Substitutions in a minibinder against a bacterial transposase

The starting design is a helical minibinder of 78 residues that rests its first two helices, and the loop between them, against a bacterial transposase. All structures and outcomes here are computed by a structural model, so they are plausible but have not been measured.

Target sequence: MFRLDDTLTVYLHRPAIDFRMGINGLAILVEQALGMNPFAAAVYVFSNRRRNRVKILGWDRNGFWLMMKRLEQDRFIWPDEAVVPTLTVEQLHWLLDGIDLAVTQRHPHRFYERVA

Starting design: PNGRDRLHIRMIEILGDYSDQMSEGELEEMILVIGAILREFKAAGYEKMSEKEVQALIDEMAQRFENRAKEVIEESKQ

A model of the two together, with the target as the first chain:
Amino acid sequence: MFRLDDTLTVYLHRPAIDFRMGINGLAILVEQALGMNPFAAAVYVFSNRRRNRVKILGWDRNGFWLMMKRLEQDRFIWPDEAVVPTLTVEQLHWLLDGIDLAVTQRHPHRFYERVA
Amino acid sequence: PNGRDRLHIRMIEILGDYSDQMSEGELEEMILVIGAILREFKAAGYEKMSEKEVQALIDEMAQRFENRAKEVIEESKQ
């Protein structure tokens, strides 16, 4: 099972991109379009229009990693709040599991207090 | 969202409408164009503009980007 360092910052690119873009195209997008550092201690997460594929770009000492996950039947529930929202590594794993982050980020505390 | 983010989203959406007609190299070229337009947008001082002025500039620059996408596709046919 793939594991990311829990201390990494996760930047999620909200708009869908063409998945023929590889390491070079995505690094150009990070640097030139987002104005961010593709060599940072961070990962940049992208999805396609169908939301059934994700690519994760990261720099590690001497090279880029590009990882892809494809859902065979479902679609990722992609956040729609900001152009480049940040996630924790834990939230990224929930997203990659197909979980709706908006639902899981808040627990209606008052609803569950009825037994206390 | 700030004006830069709005223009970024707009141009990526436009590119998505044309990307099926582009090579990988042409897609990368268009990403460089997005970056150049965003640098011009910031240099124009959009943060000091009224919302009406910001939206007009976004519309103008998005149209310029779309025209460039159409040119790239037309050049590919020749």
């Amino acid at each position: 099972m793939f594991r990311l360092d829990d201390t990494l910052t996760v930047y999620l690119h909200r708009p869908a991109i063409d998945f023929r873009m590889g390491i070079n195209g995505l690094a150009i997008l990070v640097e030139q379009a987002l104005g961010m550092n593709p060599f940072a201690a961070a990962v940049y997460v992208f999805s396609n229009r169908r939301r059934n594929r994700v690519k994760i770009l990261g720099w590690d000492r001497n090279g880029f990693w590009l990882m892809m996950k494809r859902l065979e039947q479902d679609r990722f529930i992609w956040p729609d709040e900001a152009v480049v929202p940040t996630l924790t590594v834990e939230q990224l794993h929930w997203l990659l599991d197909g979980i709706d982050l908006a639902v899981t980020q808040r627990h209606p505390h008052r609803f569950y207090e009825r037994v206390a | 969202p700030n004006g830069r983010d709005r223009l970024h989203i707009r141009m990526i959406e436009i590119l998505g409408d044309y990307s099926d007609q582009m090579s990988e190299g042409e897609l990368e070229e268009m990403i460089l164009v997005i970056g150049a337009i965003l640098r011009e947008f910031k240099a124009a001082g959009y943060e000091k503009m009224s919302e009406k002025e910001v939206q007009a500039l976004i519309d103008e620059m998005a149209q310029r980007f779309e025209n460039r996408a159409k040119e790239v596709i037309e050049e590919s046919k020749q």

On binder helix 1, R4 hydrogen-bonds to the backbone of target A33, while D5 and I9 lean on target V83. Binder H8 hydrogen-bonds to target H13 amid nonpolar side chains, and binder I12 meets target P15. Farther along, binder G16 and D17 engage target R49, and binder S19 and M22 reach the target loop carrying D18 and R20. Helix 2 sets I31 against target M21, I28 and L29, and its R39 hydrogen-bonds to target Q32.

Step 1. Where is the N2S variant predicted to land relative to the running best? Result: On par. Binder position 2 lies in the loop before helix 1, where neither asparagine nor serine keeps a contact with the target. The starting design remains the running best.

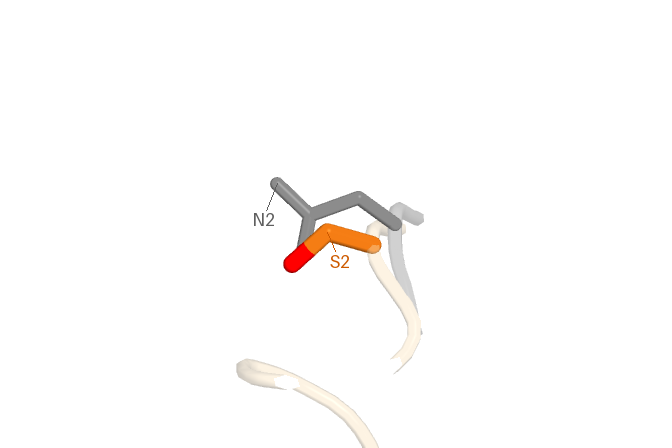
N2S is shown with no target residue near enough to draw; in close-ups the old side chain is gray, the new one orange and any target residues blue. Dashes in these pictures mark polar contacts in a single prediction; the description keeps to bonds found in a majority of the models.

Step 2. If E13G is introduced, does predicted binding go down? Result: No, it holds steady. Binder E13, on helix 1, only grazes target R49, and glycine makes no lasting contact. The glutamate side chain appears to contribute little, and the substitution is not kept.

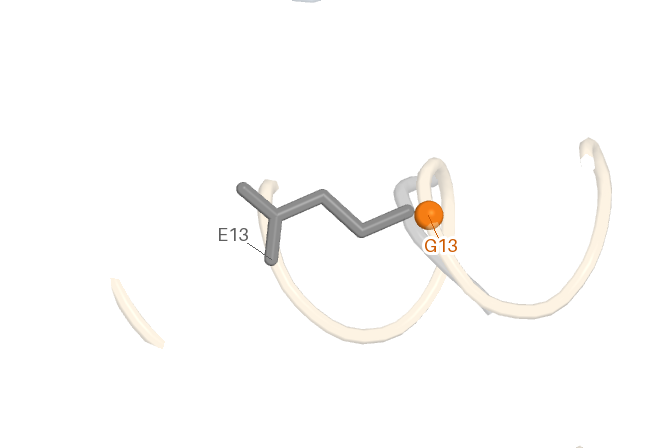
E13G in close-up, with no target residue near enough to draw.

Step 3. Is the R39E variant expected to bind the target worse? Result: Yes, worse. Binder R39, on helix 2, hydrogen-bonds to target Q32. The variant cannot be placed reliably on the target, so its contacts are unknown. Reversing the charge may be unfavorable here, but that cannot be separated from the effect of removing arginine. R39 stays.

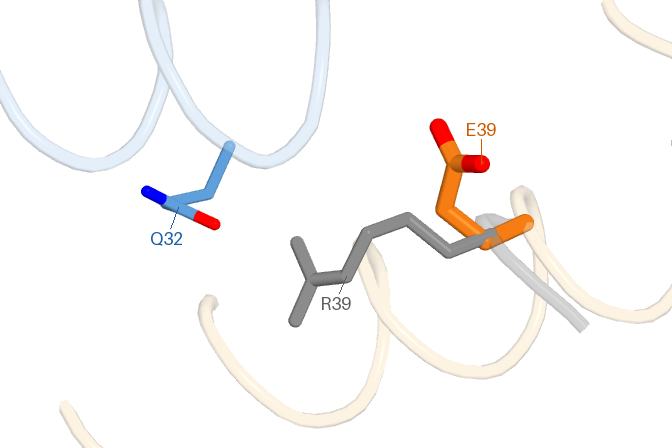
R39E beside target Q32.

Step 4. Does S19M disrupt the binder's modelled association with the target? Result: Yes, severely. At the end of binder helix 1, S19 nestles against target D18 and hydrogen-bonds to it, with a backbone hydrogen bond to target R20 as well. Methionine is longer and has no hydroxyl, but the variant lacks a trustworthy bound structure, so the cause remains open. Serine is retained.

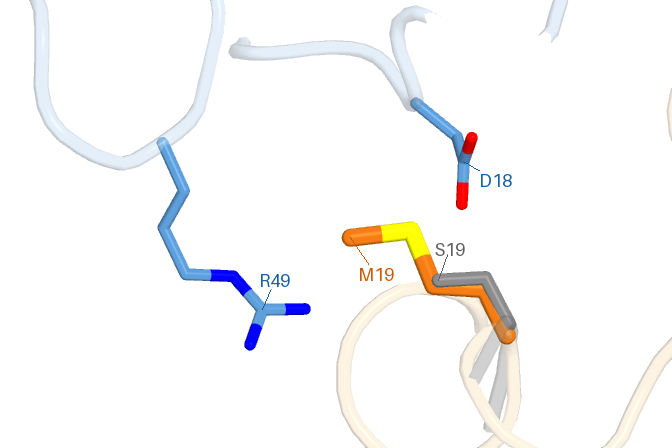
S19M with target D18 and R49.

Step 5. Does H8Y reduce the binder's predicted affinity for the target? Result: No, affinity seems to increase greatly. On binder helix 1, H8 hydrogen-bonds to target H13 and touches target A33, L34 and V83. Tyrosine keeps the hydrogen bond and lies against target H13, L34 and V83. Its larger ring probably fills this mostly nonpolar site better while still offering a polar group. The gain comes despite the loss of the bond between binder R39 and target Q32, and H8Y is carried forward.

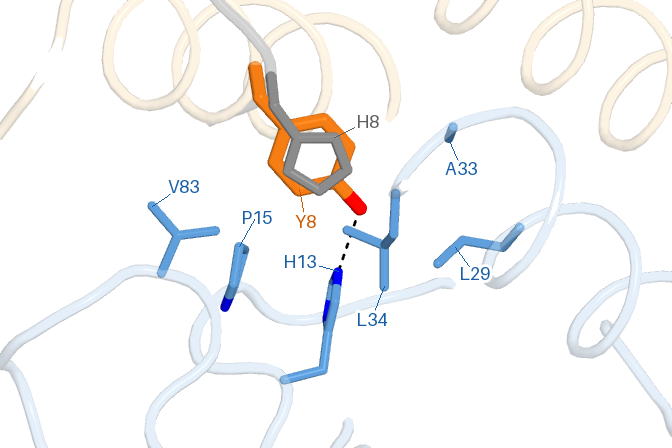
H8Y among target H13, P15, L29, A33, L34 and V83.

Step 6. Where does the Q21E variant land in the predictions, relative to the running best? Result: On par. Neither residue at this binder loop position holds on to the target. Next door, binder D20 comes close to the similarly charged target D18, with no evident net cost. Q21E is set aside.

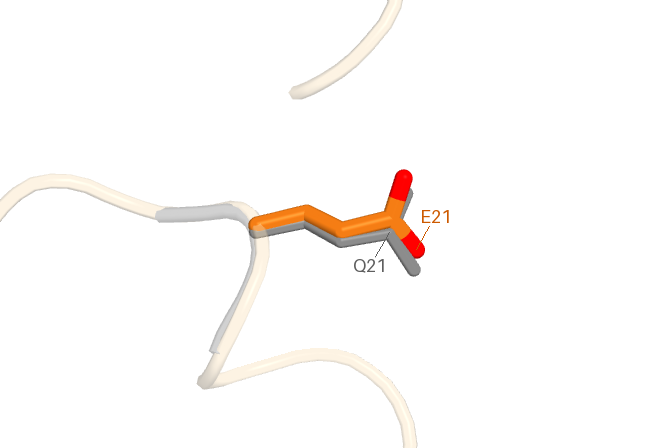
Q21E, with no target residue within drawing range.

Step 7. If I12F is introduced, does computed binding go down? Result: No, it goes up. Binder I12 touches target P15, whereas phenylalanine reaches target H13, P15, I17 and L29. One helical turn from binder Y8, the broad ring seems to cover nonpolar surface that isoleucine cannot reach. Binder Y8 also gains contact with target P15 and A33, and binder E13 gains a backbone hydrogen bond to target R49. The running best becomes H8Y+I12F.

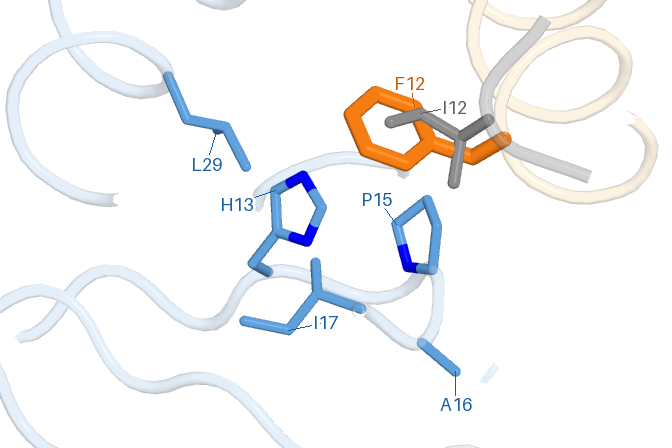
I12F with target H13, P15, A16, I17 and L29.

Step 8. Is the R64Q variant predicted to bind the target worse? Result: No, about equally. Binder position 64 is on helix 3, and neither arginine nor glutamine engages the target, which probably explains why removing the charge matters little. The running best is unchanged.

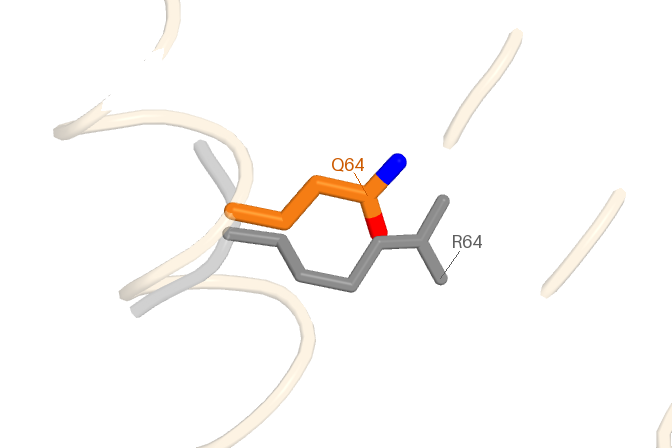
R64Q, with no target residue close enough to appear.

Step 9. Does V54T disrupt the binder's computed association with the target? Result: No, association is essentially unaffected. Threonine resembles valine in shape but brings a hydroxyl to binder helix 3. Neither has a stable partner on the target, and valine stays.

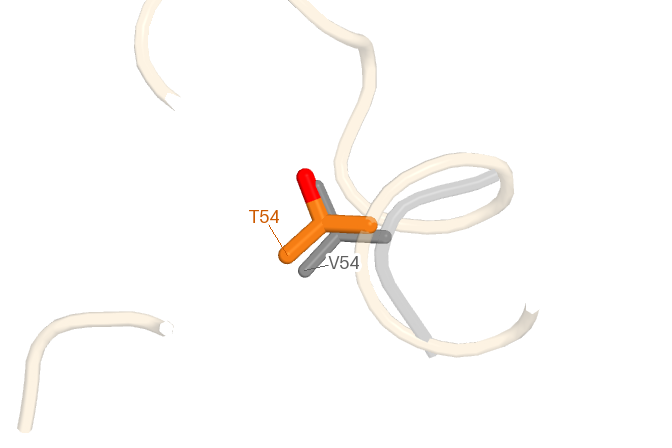
V54T in close-up, without any target residue in range.

Step 10. Does E26D reduce the binder's modelled affinity for the target? Result: No, affinity seems steady. The substitution shortens an acidic side chain on binder helix 2. Although that helix meets the target, this position makes no persistent contact in either form. E26 is retained.

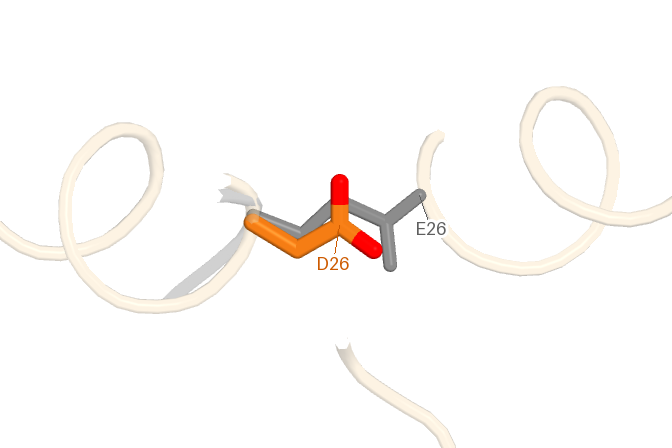
E26D, with no target residue near enough to show.

Step 11. Where is the E13D variant expected to land relative to the running best? Result: On par. Glutamate and aspartate at binder position 13 both make a backbone hydrogen bond to target R49, an interaction that presumably depends little on side-chain length. The substitution is not adopted.

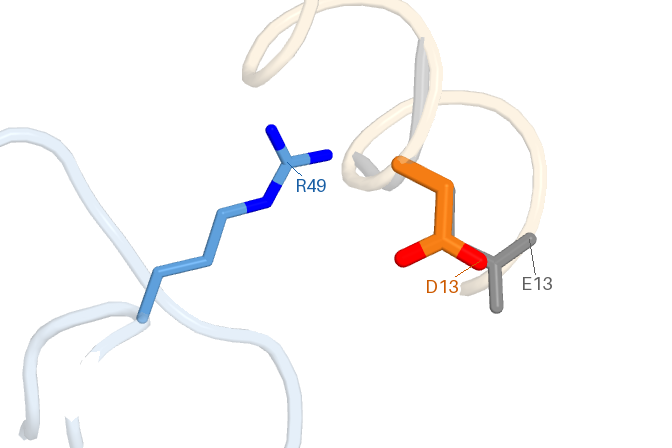
E13D beside target R49.

Step 12. If Y8V is introduced, does predicted binding go down? Result: Yes, it drops sharply. Binder Y8 hydrogen-bonds to target H13 and fits against target H13, P15, A33, L34 and V83. Valine keeps only the contact with target V83. It is probably too short to span the site, and its side chain cannot hydrogen-bond. A contact gained between binder I34 and target A33 does not compensate, so Y8 stays.

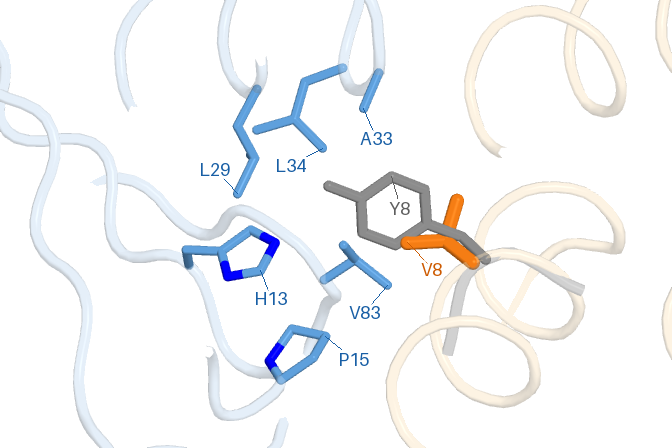
Y8V among target H13, P15, L29, A33, L34 and V83.

Step 13. Is the R4F variant expected to bind the target worse? Result: No, about equally. Early in binder helix 1, the hydrogen bond from R4 to the backbone of target A33 disappears, and phenylalanine finds no steady partner. Binder R39 meanwhile bonds to the backbone of target Q32. The lost bond may be minor, or the new one may offset it. R4 is kept.

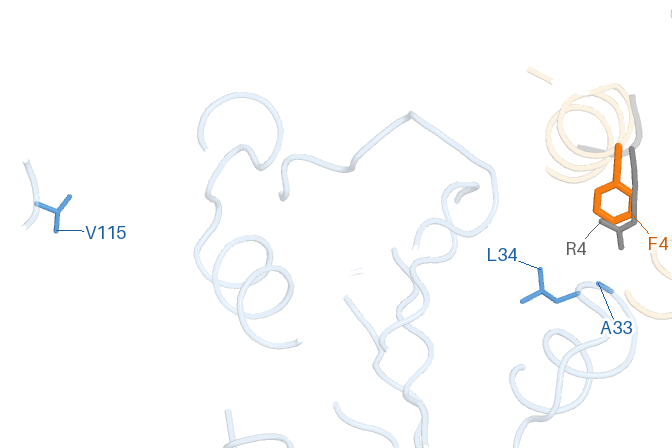
R4F with target A33, L34 and V115.

Step 14. Does Y8K disrupt the binder's predicted association with the target? Result: Yes, association is badly disrupted. In place of tyrosine's hydrogen bond and broad packing, lysine merely brushes target L34. Binder R4 also loses its bond to target A33, and binder D5 and I9 lose touch with target V83. A flexible, charged chain likely suits this nonpolar site poorly, loosening the start of helix 1. Tyrosine remains.

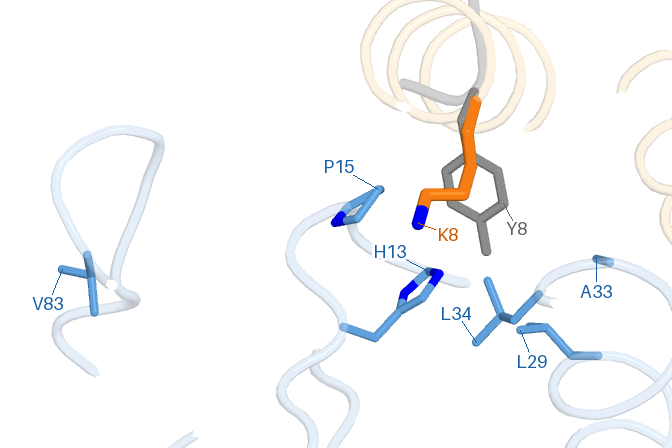
Y8K among target H13, P15, L29, A33, L34 and V83.

Step 15. Does D5E reduce the binder's computed affinity for the target? Result: No, affinity seems steady. Either acidic residue at this position on binder helix 1 rests on target V83. The bond from binder R4 to the backbone of target A33 is lost, which suggests it is dispensable. D5E is not carried forward.

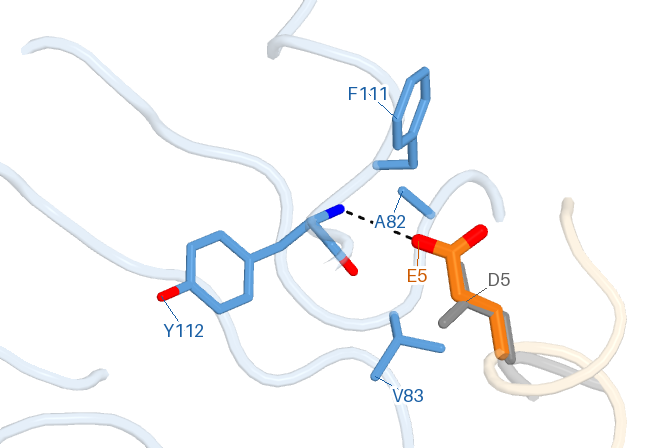
D5E with target A82, V83, F111 and Y112.

Step 16. Where is the M22R variant predicted to land relative to the running best? Result: Below it. This binder loop position keeps its backbone hydrogen bond to target R20. Elsewhere, binder E24 stops touching target R20, and binder E13 loses its backbone bond to target R49. Added positive charge might unsettle the fit near these target arginines, though the position's own contacts do not explain the decline. M22 stays.

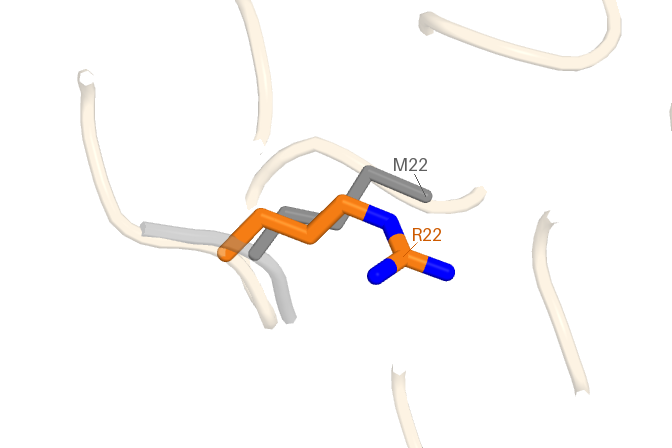
M22R, with no target residue close enough to draw.

Step 17. If E13N is introduced, does modelled binding go down? Result: No, it holds steady. Asparagine preserves the backbone hydrogen bond to target R49. Together with the glycine and aspartate variants, this suggests that binder position 13 needs neither a charge nor a particular length. The running best is unchanged.

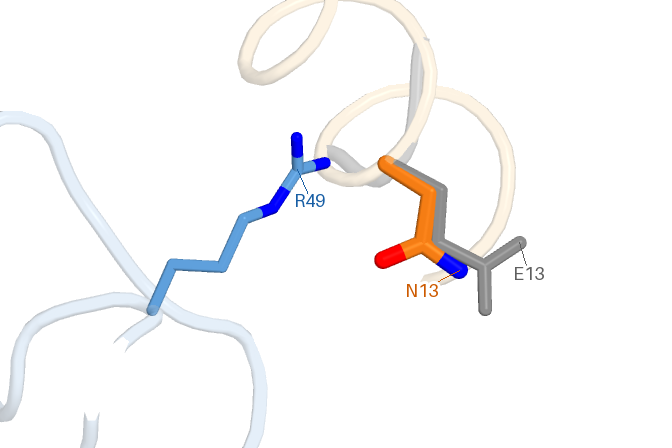
E13N beside target R49.

Step 18. Is the S19W variant predicted to bind the target worse? Result: No, about equally. Tryptophan gives up serine's hydrogen bond to target D18, keeps the backbone bond to target R20, and spreads over target A16, I17, D18 and R49. Binder R4 gains a bond to the backbone of target L34, and binder I9 reaches target P15. On the other hand, target R49 loses its salt bridge with binder D17 and its bond with binder E13, binder F12 leaves target I17, and binder D20 nears the like charge of target D18. Gains and losses plausibly cancel, and S19 stays. Bulk alone is therefore unlikely to explain the S19M result, although that step used the starting design.

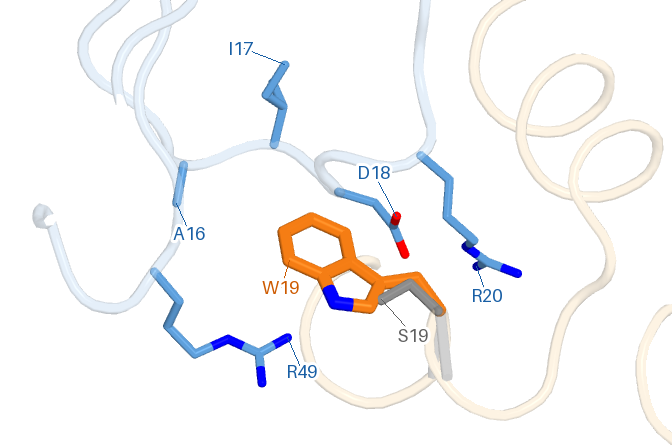
S19W with target A16, I17, D18, R20 and R49.

Step 19. Does R39G disrupt the binder's modelled association with the target? Result: No, association is about the same. In the running best, binder R39 only skims target Q32, and glycine has no lasting contact, so little appears to be lost. The earlier R39E penalty may reflect glutamate's negative charge, or a greater reliance on arginine in the starting design. R39G is not kept.

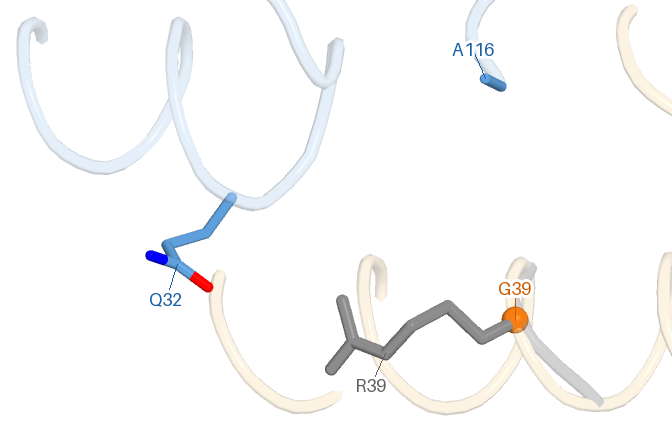
R39G with target Q32 and A116.

The overall best design is H8Y+I12F. It is predicted to bind far better than the starting design, and its interface is modelled with confidence.

Final design: PNGRDRLYIRMFEILGDYSDQMSEGELEEMILVIGAILREFKAAGYEKMSEKEVQALIDEMAQRFENRAKEVIEESKQ

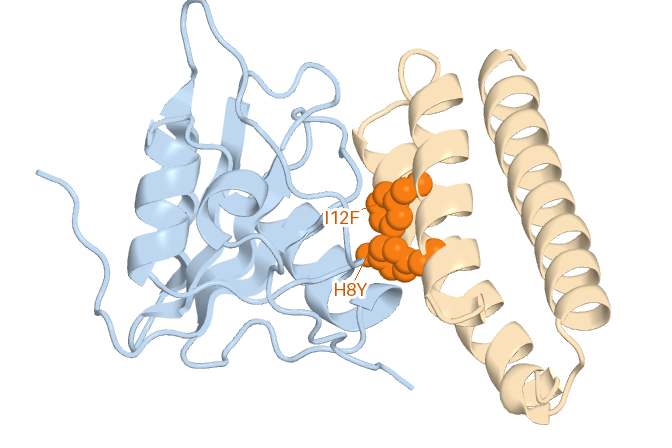
The whole final complex, with the target pale blue, the binder pale orange and the side chains of H8Y+I12F as orange spheres.

The predictions favor two aromatic residues on one face of binder helix 1, covering the target surface around H13 and P15. Position 8 does best with tyrosine, which combines broad packing with a hydrogen bond to target H13, and position 12 prefers phenylalanine to isoleucine. The modelled interface also includes a salt bridge from binder D17 to target R49, and the nonpolar binder I31 against target M21, I28 and L29, though no step tests either position directly.

The predictions argue against valine or lysine at binder position 8 and arginine at 22 and, at least in the starting design, against methionine at 19 and glutamate at 39. The substitutions tried at binder positions 2, 4, 5, 13, 21, 26, 54 and 64 make little difference. What this target seems to reward most is a close aromatic fit at binder positions 8 and 12.